# Designing an antibody Fv against the RNA polymerase alpha subunit C-terminal domain

Target, a bacterial RNA polymerase alpha subunit C-terminal domain-containing protein (residues unprefixed): MKIEILLERLASPAQRALSNADIKTLEELAKHTEREILDLHGIGKNAMAVIKTTLDEHGLSLKS

Starting Fv, numbered sequentially along its heavy (H:) and light (L:) chains: VH: EVQLVESGGGLVQPGGSLRLSCAASGFTLDDYSIHWVRQAPGKGLEWVASINPDFGFTSYADSVKGRFTISADTSKNTAYLQMNSLRAEDTAVYYCARGDYIYDEETGYVSLFDYWGQGTLVTVSS VL: DIQMTQSPSSLSASVGDRVTITCRASQSIYSALAWYQQKPGKAPKLLIYSTSNLQSGVPSRFSGSRSGTDFTLTISSLQPEDFATYYCQQLFITPYTFGQGTKVEIK

Predicted structure:
């Protein structure tokens, strides 16, 4: 699943954060913990909520 | 002074095309997002498309996907909406709006559409 | 998509009245809700962003609040210049959907 499915839902700061981290798929994103993603500059609670919702829609979740 | 000026509206037949322009002044386009919002006569507001000019990411309402393309030319400080395969239901005033972001301690970055142009009318009619 | 249900569709009130307008989101949008004022023939004007933050230059008689997925715009003392249509918009996730609008008429 291309990361663009998630990026098109997000505000610019979060789009930039994920792009700069070179995460290209939802499956790659799911290999990270919530804390690791929150530590990216530009990811806050709103963006995290959108990330979790989008992963869940595709049968994925962040790493525990 | 922040300003957005839409142009390119007009009368077009169904199936036709138009390109709208959103000329920005008083700010650098690539530091913000740009959004198109439309309003059919006597109706409410409908978000149409957004672009982040920095990375070129775009998003579209389902009603326009595959027919409309949002773009930006940062060298001209102008955003565009290319509208193809126009339908009668696309008849509306089209506004462009600047998207800014502010930090909120509770939620992180929060979007807002802080400045709007005055709109350009698109009429799709036989 | 997140539906924004706005009520009432219209109201009439007198100068000085307290006016409330509500907007309900079909799912959680946290605080990502904006309110706009639109006068006939004009572009929308941002009043409130992130539920309760007053945009610069907007009179303090405007305020916003939230209870769960229910959001409220309040005009504490209606003025003649407040005759307009008001819209909410969620800015949590695209598509950034609007409520259908509330027309405020002066009696």

All structures and binding effects here are computed predictions that still need testing at the bench.

## Step 1: H:Phe57→Thr

H:Phe57, in CDR-H2, packs against target Leu7 and Gln15. Replacing it with threonine strengthens predicted binding, and this variant becomes the current lead. Threonine reaches the same residues, so the ring appears dispensable, though the contacts do not explain the gain.

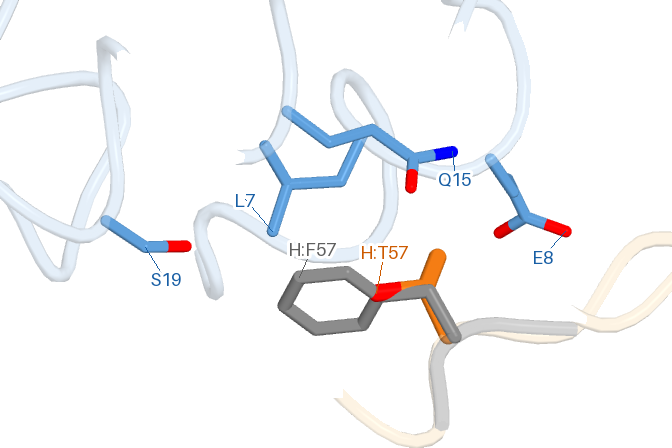
H:Phe57→Thr near Leu7, Glu8, Gln15 and Ser19, with the old side chain gray, the new one orange and target residues blue. These views use one predicted model apiece and draw its polar contacts as dashes; a bond that most other predictions lack is treated as absent in the text.

## Step 2: H:Asn52→Asp/H:Tyr101→Gln

H:Asn52 in CDR-H2 hydrogen-bonds to Ser12 and Gln15, while H:Tyr101 in CDR-H3 rests on Ser12 and Pro13. The paired edits greatly weaken predicted binding. No reliable bound structure emerges. Aspartate loses a hydrogen-bond donor and glutamine lacks a ring to cover proline, so either could be responsible.

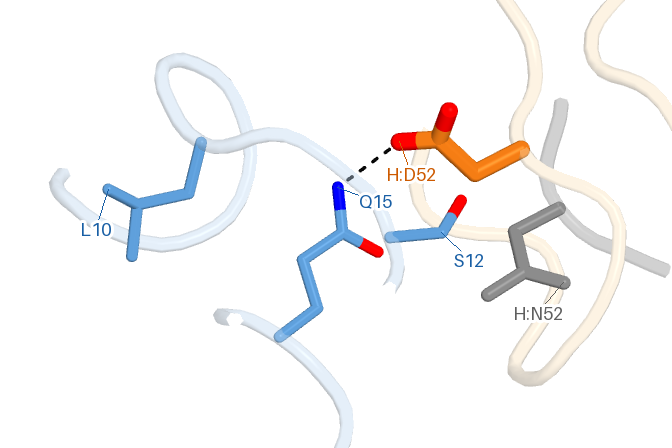
H:Asn52→Asp beside Leu10, Ser12 and Gln15.

## Step 3: L:Phe92→Gln

L:Phe92, in CDR-L3, lies against Asn46, Ala49 and Val50. The glutamine variant is predicted to perform far better than the current lead and replaces it. L:Gln92 packs on Asn46 and hydrogen-bonds to its backbone, and H:Tyr109 gains a backbone hydrogen bond to Asn46. This site seems to value a polar partner above hydrophobic cover for Ala49 and Val50.

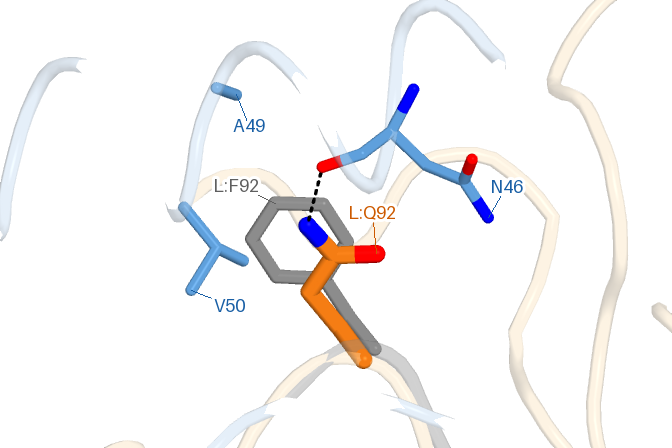
L:Phe92→Gln beside Asn46, Ala49 and Val50.

## Step 4: H:Phe55→Asp

H:Phe55, in CDR-H2, packs against Arg16 and Ser19. The computed consequence of aspartate here is much weaker binding. The model cannot place this variant with confidence. Arg16 already has a salt-bridge partner in H:Asp54, and another acid probably cannot replace a ring lying along the arginine.

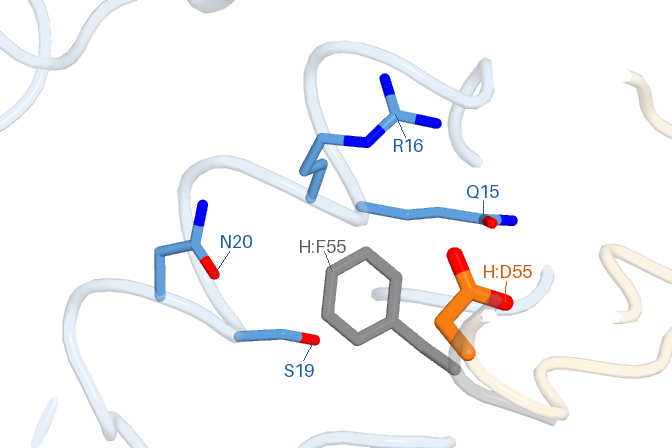
H:Phe55→Asp, laid onto the earlier design's pose, near Gln15, Arg16, Ser19 and Asn20.

## Step 5: L:Tyr96→Pro

L:Tyr96, in CDR-L3, only grazes Arg9, Leu10 and Ala11. Proline at this position weakens predicted binding. It makes no consistent target contact, and packing on Glu8 shifts from H:Ser59 to H:Thr57. The tyrosine may support neighboring loops, or proline may distort CDR-L3.

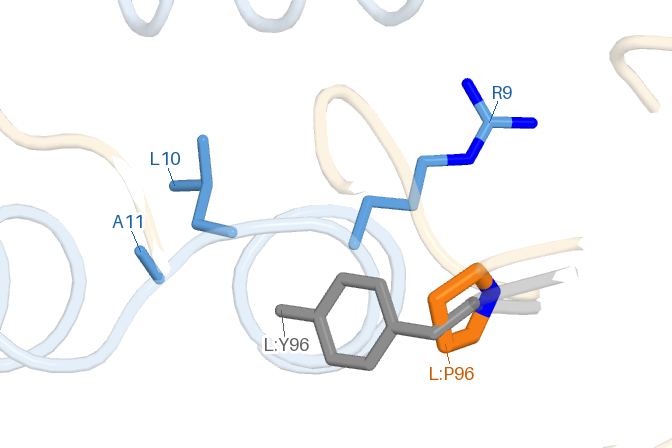
L:Tyr96→Pro near Arg9, Leu10 and Ala11.

## Step 6: H:Phe55→Asn/H:Gly108→Asn

H:Phe55 covers Arg16 and Ser19, and H:Gly108 in CDR-H3 brushes Gly44 and Asn46. The double asparagine variant is predicted to fare far worse than the current lead.

New contacts do form. H:Asn55 hydrogen-bonds to Gln15, H:Asn108 packs on Ile43 and Gly44 and bonds to the Ile43 backbone, and H:Glu106 packs on Lys45. However, the backbone-to-backbone hydrogen bonds from H:Thr107 to Lys45 and Asn46, and from L:Thr94 to Arg9, disappear. Losing these and the ring probably outweighs the additions, though neither edit can be blamed alone.

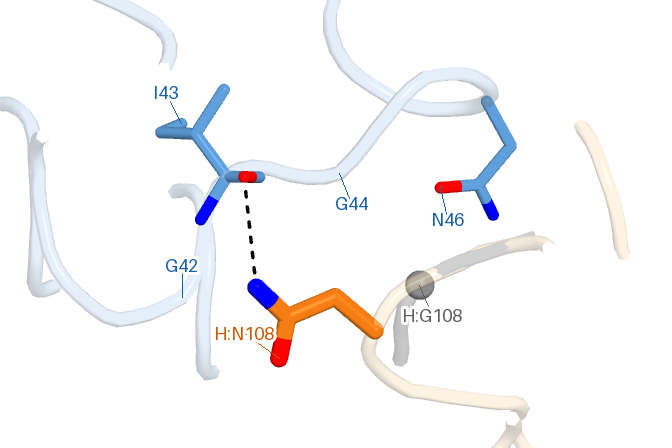
H:Gly108→Asn beside Gly42, Ile43, Gly44 and Asn46.

## Step 7: H:Phe55→Lys/L:Ile93→Leu

This step pairs the Arg16 and Ser19 contact of H:Phe55 with L:Ile93, which packs on Arg9 and Val50 from CDR-L3. The predicted consequence is sharply weakened binding, with no dependable model of the complex. Lysine puts a positive charge near Arg16 and again removes the ring, which could suffice. The effect of leucine alone remains unknown.

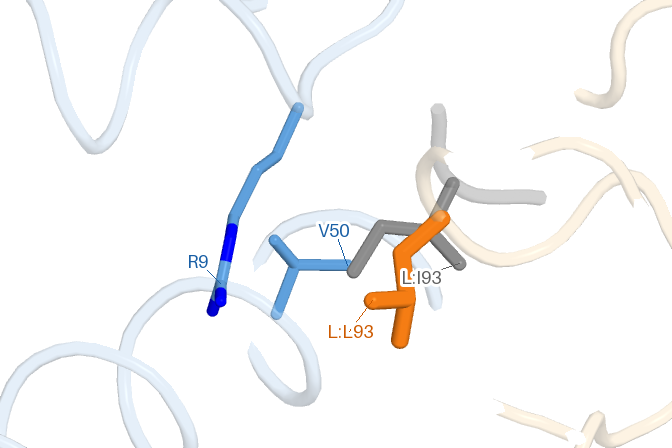
L:Ile93→Leu beside Arg9 and Val50.

## Step 8: L:Tyr30→Met

In the current lead, L:Tyr30 of CDR-L1 packs on Lys45, Asn46 and Ala49. Substituting methionine lowers predicted affinity. L:Met30 keeps Lys45 and Asn46 but misses Ala49, and H:Tyr109 loses its hydrogen bond to His41. A broad, rigid ring probably covers this helix face better than a flexible chain.

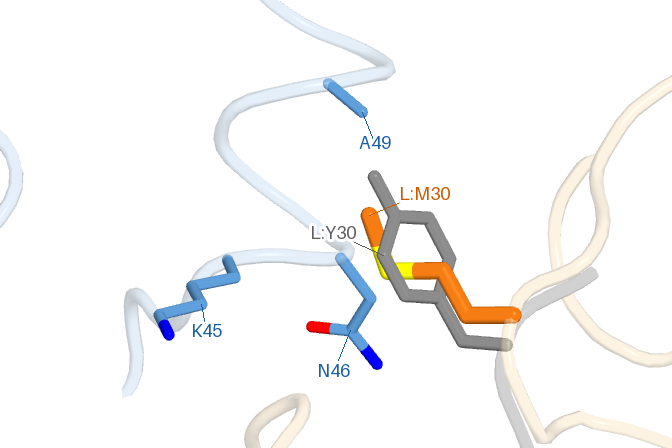
L:Tyr30→Met beside Lys45, Asn46 and Ala49.

## Step 9: L:Gln92→Ser/L:Thr94→Tyr

L:Gln92 packs on Asn46 and bonds to its backbone. L:Thr94 packs on Arg9 and hydrogen-bonds to the backbones of Glu8 and Arg9. The double variant is predicted to outperform the current lead, and both edits carry forward.

L:Ser92 hydrogen-bonds to Asn46 through backbone and side chain. L:Tyr94 gives up the Glu8 bond, keeps the Arg9 backbone pairing and spreads across Glu8, Arg9 and Leu10. Elsewhere, H:Asn52 gains packing on Ser12, H:Ser59 loses packing on Glu8, and H:Tyr109 loses its bond to Asn46. Better polar pairing and wider packing could both contribute.

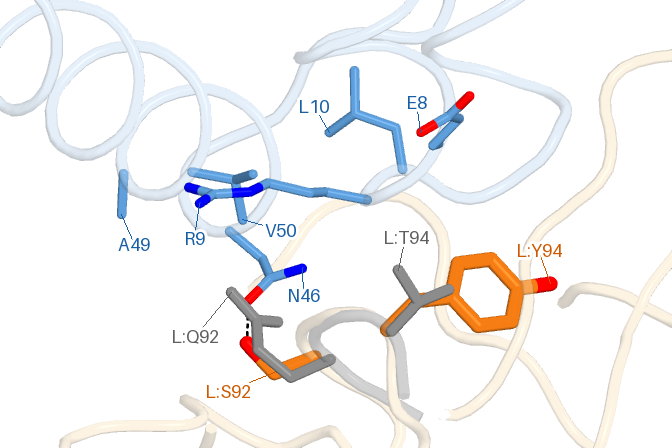
L:Gln92→Ser/L:Thr94→Tyr with Glu8, Arg9, Leu10, Asn46, Ala49 and Val50.

## Step 10: L:Tyr30→Asp/L:Tyr94→Arg

L:Tyr30 covers Lys45, Asn46 and Ala49, while L:Tyr94 covers Glu8 through Leu10. The consequence of making both charged is far weaker computed binding. No trustworthy pose is found. Although Lys45 and Glu8 offer opposite charges, exposed salt bridges may be poor compensation for aromatic packing. The two edits' effects cannot be separated.

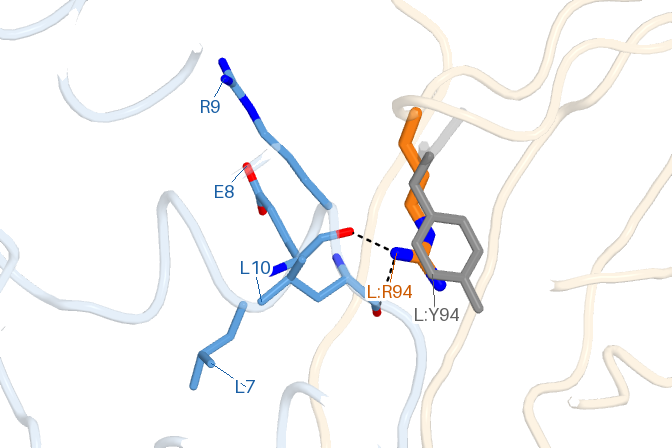
L:Tyr94→Arg near Leu7, Glu8, Arg9 and Leu10.

## Step 11: H:Glu106→Gln

H:Glu106, in CDR-H3, makes only glancing contact with Lys45. Changing it to glutamine weakens predicted binding. The contact stays marginal and does not explain the loss, though the acid may supply longer-range attraction to the lysine.

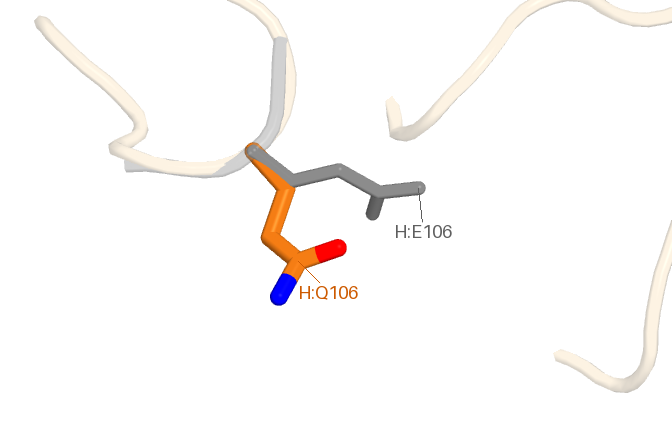
H:Glu106→Gln, with no target residue close enough to be drawn.

## Step 12: H:Tyr109→His

H:Tyr109, in CDR-H3, packs on Pro13 and Gly42 and hydrogen-bonds to His41. In the prediction, the histidine variant performs worse than the current lead. Only the Pro13 contact survives, suggesting that the shorter side chain cannot span the gap to the His41–Gly42 loop.

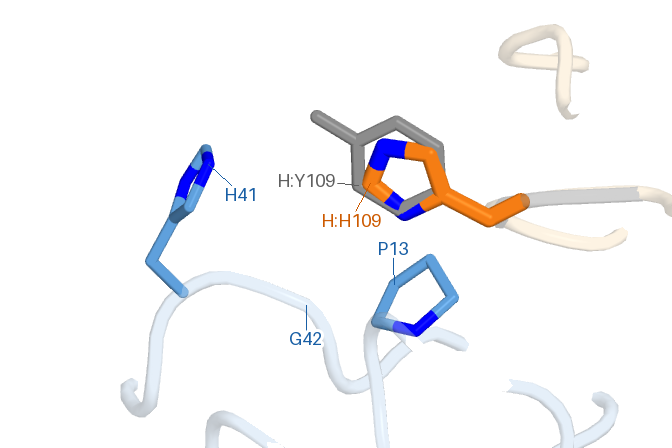
H:Tyr109→His near Pro13, His41 and Gly42.

## Step 13: L:Ser92→Gln

L:Ser92 holds Asn46 through backbone and side-chain hydrogen bonds. The computed consequence of returning to glutamine, with L:Tyr94 retained, is weaker binding. L:Gln92 again packs on Asn46 and bonds to its backbone, and H:Tyr109 regains its Asn46 bond. This isolates a benefit from serine, whose small size may let the loop's own backbone engage Asn46.

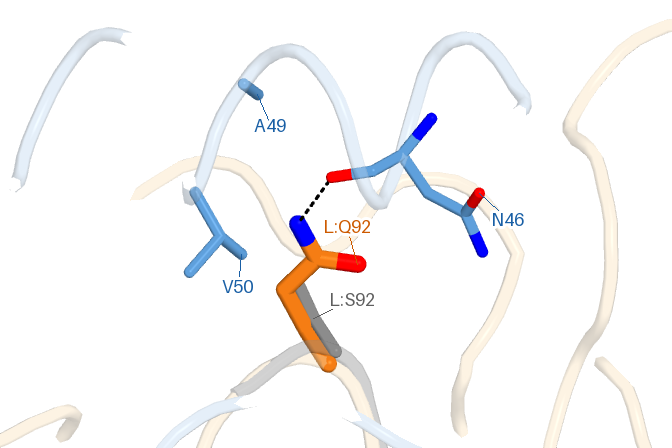
L:Ser92→Gln beside Asn46, Ala49 and Val50.

## Step 14: H:Thr107→Val

H:Thr107, in CDR-H3, pairs its backbone with those of Lys45 and Asn46 and packs on Asn46. Valine here greatly reduces predicted affinity. The backbone bonds persist, but the packing goes. Since the side chains are similar in shape, the hydroxyl probably matters, perhaps by organizing the loop; the contacts hardly account for so large a drop.

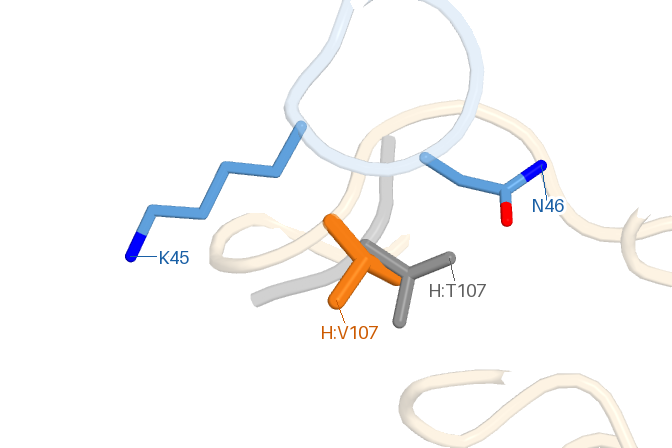
H:Thr107→Val beside Lys45 and Asn46.

## Step 15: L:Ser92→Phe

This edit trades L:Ser92, the hydrogen-bond partner of Asn46, for the starting phenylalanine. The variant is predicted to perform far worse than the current lead and has no convincing bound arrangement. As in steps 3 and 13, the position appears to prefer small and polar over bulky and hydrophobic.

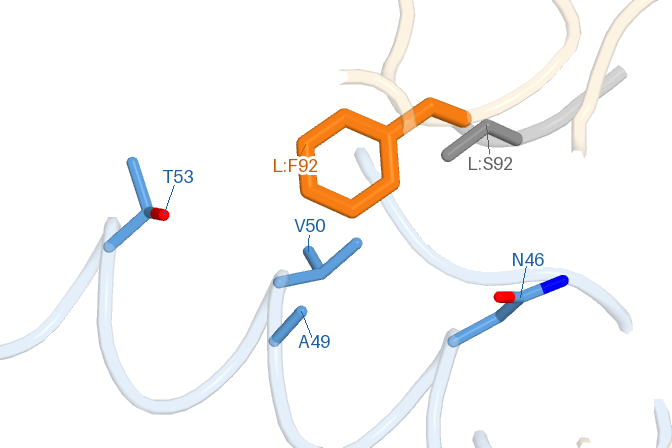
L:Ser92→Phe near Asn46, Ala49, Val50 and Thr53.

## Step 16: L:Tyr94→Ile

L:Tyr94 packs on Glu8, Arg9 and Leu10 and pairs with the Arg9 backbone. The modelled consequence of isoleucine is weakened binding. L:Ile94 keeps everything except the Leu10 contact, so the ring's extra reach probably helps.

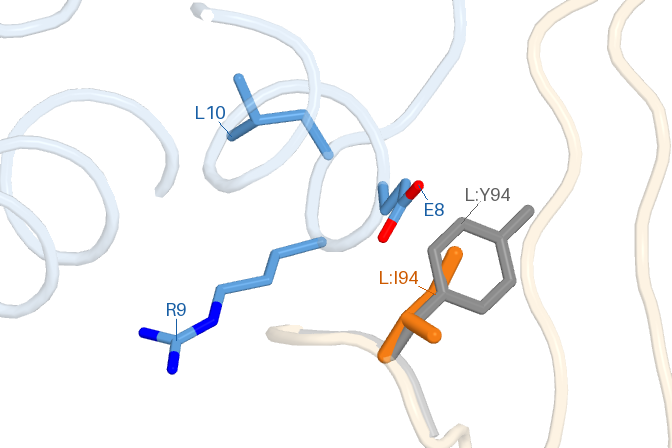
L:Tyr94→Ile beside Glu8, Arg9 and Leu10.

## The final design

The best design overall comes from step 9 and carries H:Phe57→Thr/L:Phe92→Ser/L:Thr94→Tyr. It is predicted to bind far better than the start, with a confidently modelled interface.

Final sequence: VH: EVQLVESGGGLVQPGGSLRLSCAASGFTLDDYSIHWVRQAPGKGLEWVASINPDFGTTSYADSVKGRFTISADTSKNTAYLQMNSLRAEDTAVYYCARGDYIYDEETGYVSLFDYWGQGTLVTVSS VL: DIQMTQSPSSLSASVGDRVTITCRASQSIYSALAWYQQKPGKAPKLLIYSTSNLQSGVPSRFSGSRSGTDFTLTISSLQPEDFATYYCQQLSIYPYTFGQGTKVEIK

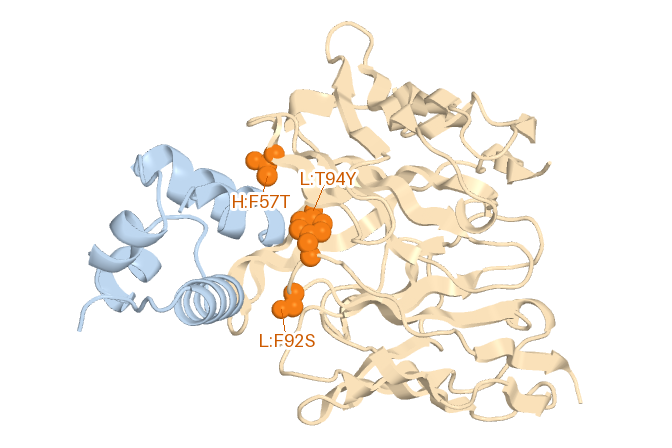
The final complex, with the target pale blue, the binder pale orange and side chains that differ from the start as orange spheres.

## What this target wants from a binder

The predictions favor polar partners around target Asn46. At L:92, serine beats glutamine, and both beat phenylalanine. Threonine is strongly preferred to valine at H:107, whose backbone pairs with Lys45 and Asn46.

They favor aromatic rings at the other main packing sites: H:Phe55 on Arg16 and Ser19, H:Tyr109 between Pro13 and the His41–Gly42 loop, L:Tyr30 across Lys45, Asn46 and Ala49, and L:Tyr94 across Glu8 through Leu10. At H:57, beside Leu7 and Gln15, threonine does better than phenylalanine.

H:Asn52, H:Tyr101, H:Gly108 and L:Ile93 change only in paired edits that lower predicted affinity, so keeping them is prudent but individually unproven. The H:Asp54 salt bridge to Arg16 is present in the first and final models but is never tested.

The predictions argue against swapping packing rings for charges, placing bulk at L:92, or accepting new side-chain contacts at the cost of backbone pairing with Arg9, Lys45 and Asn46. They also discourage treating light contacts as free to change, since replacing either L:Tyr96 or H:Glu106 costs predicted affinity.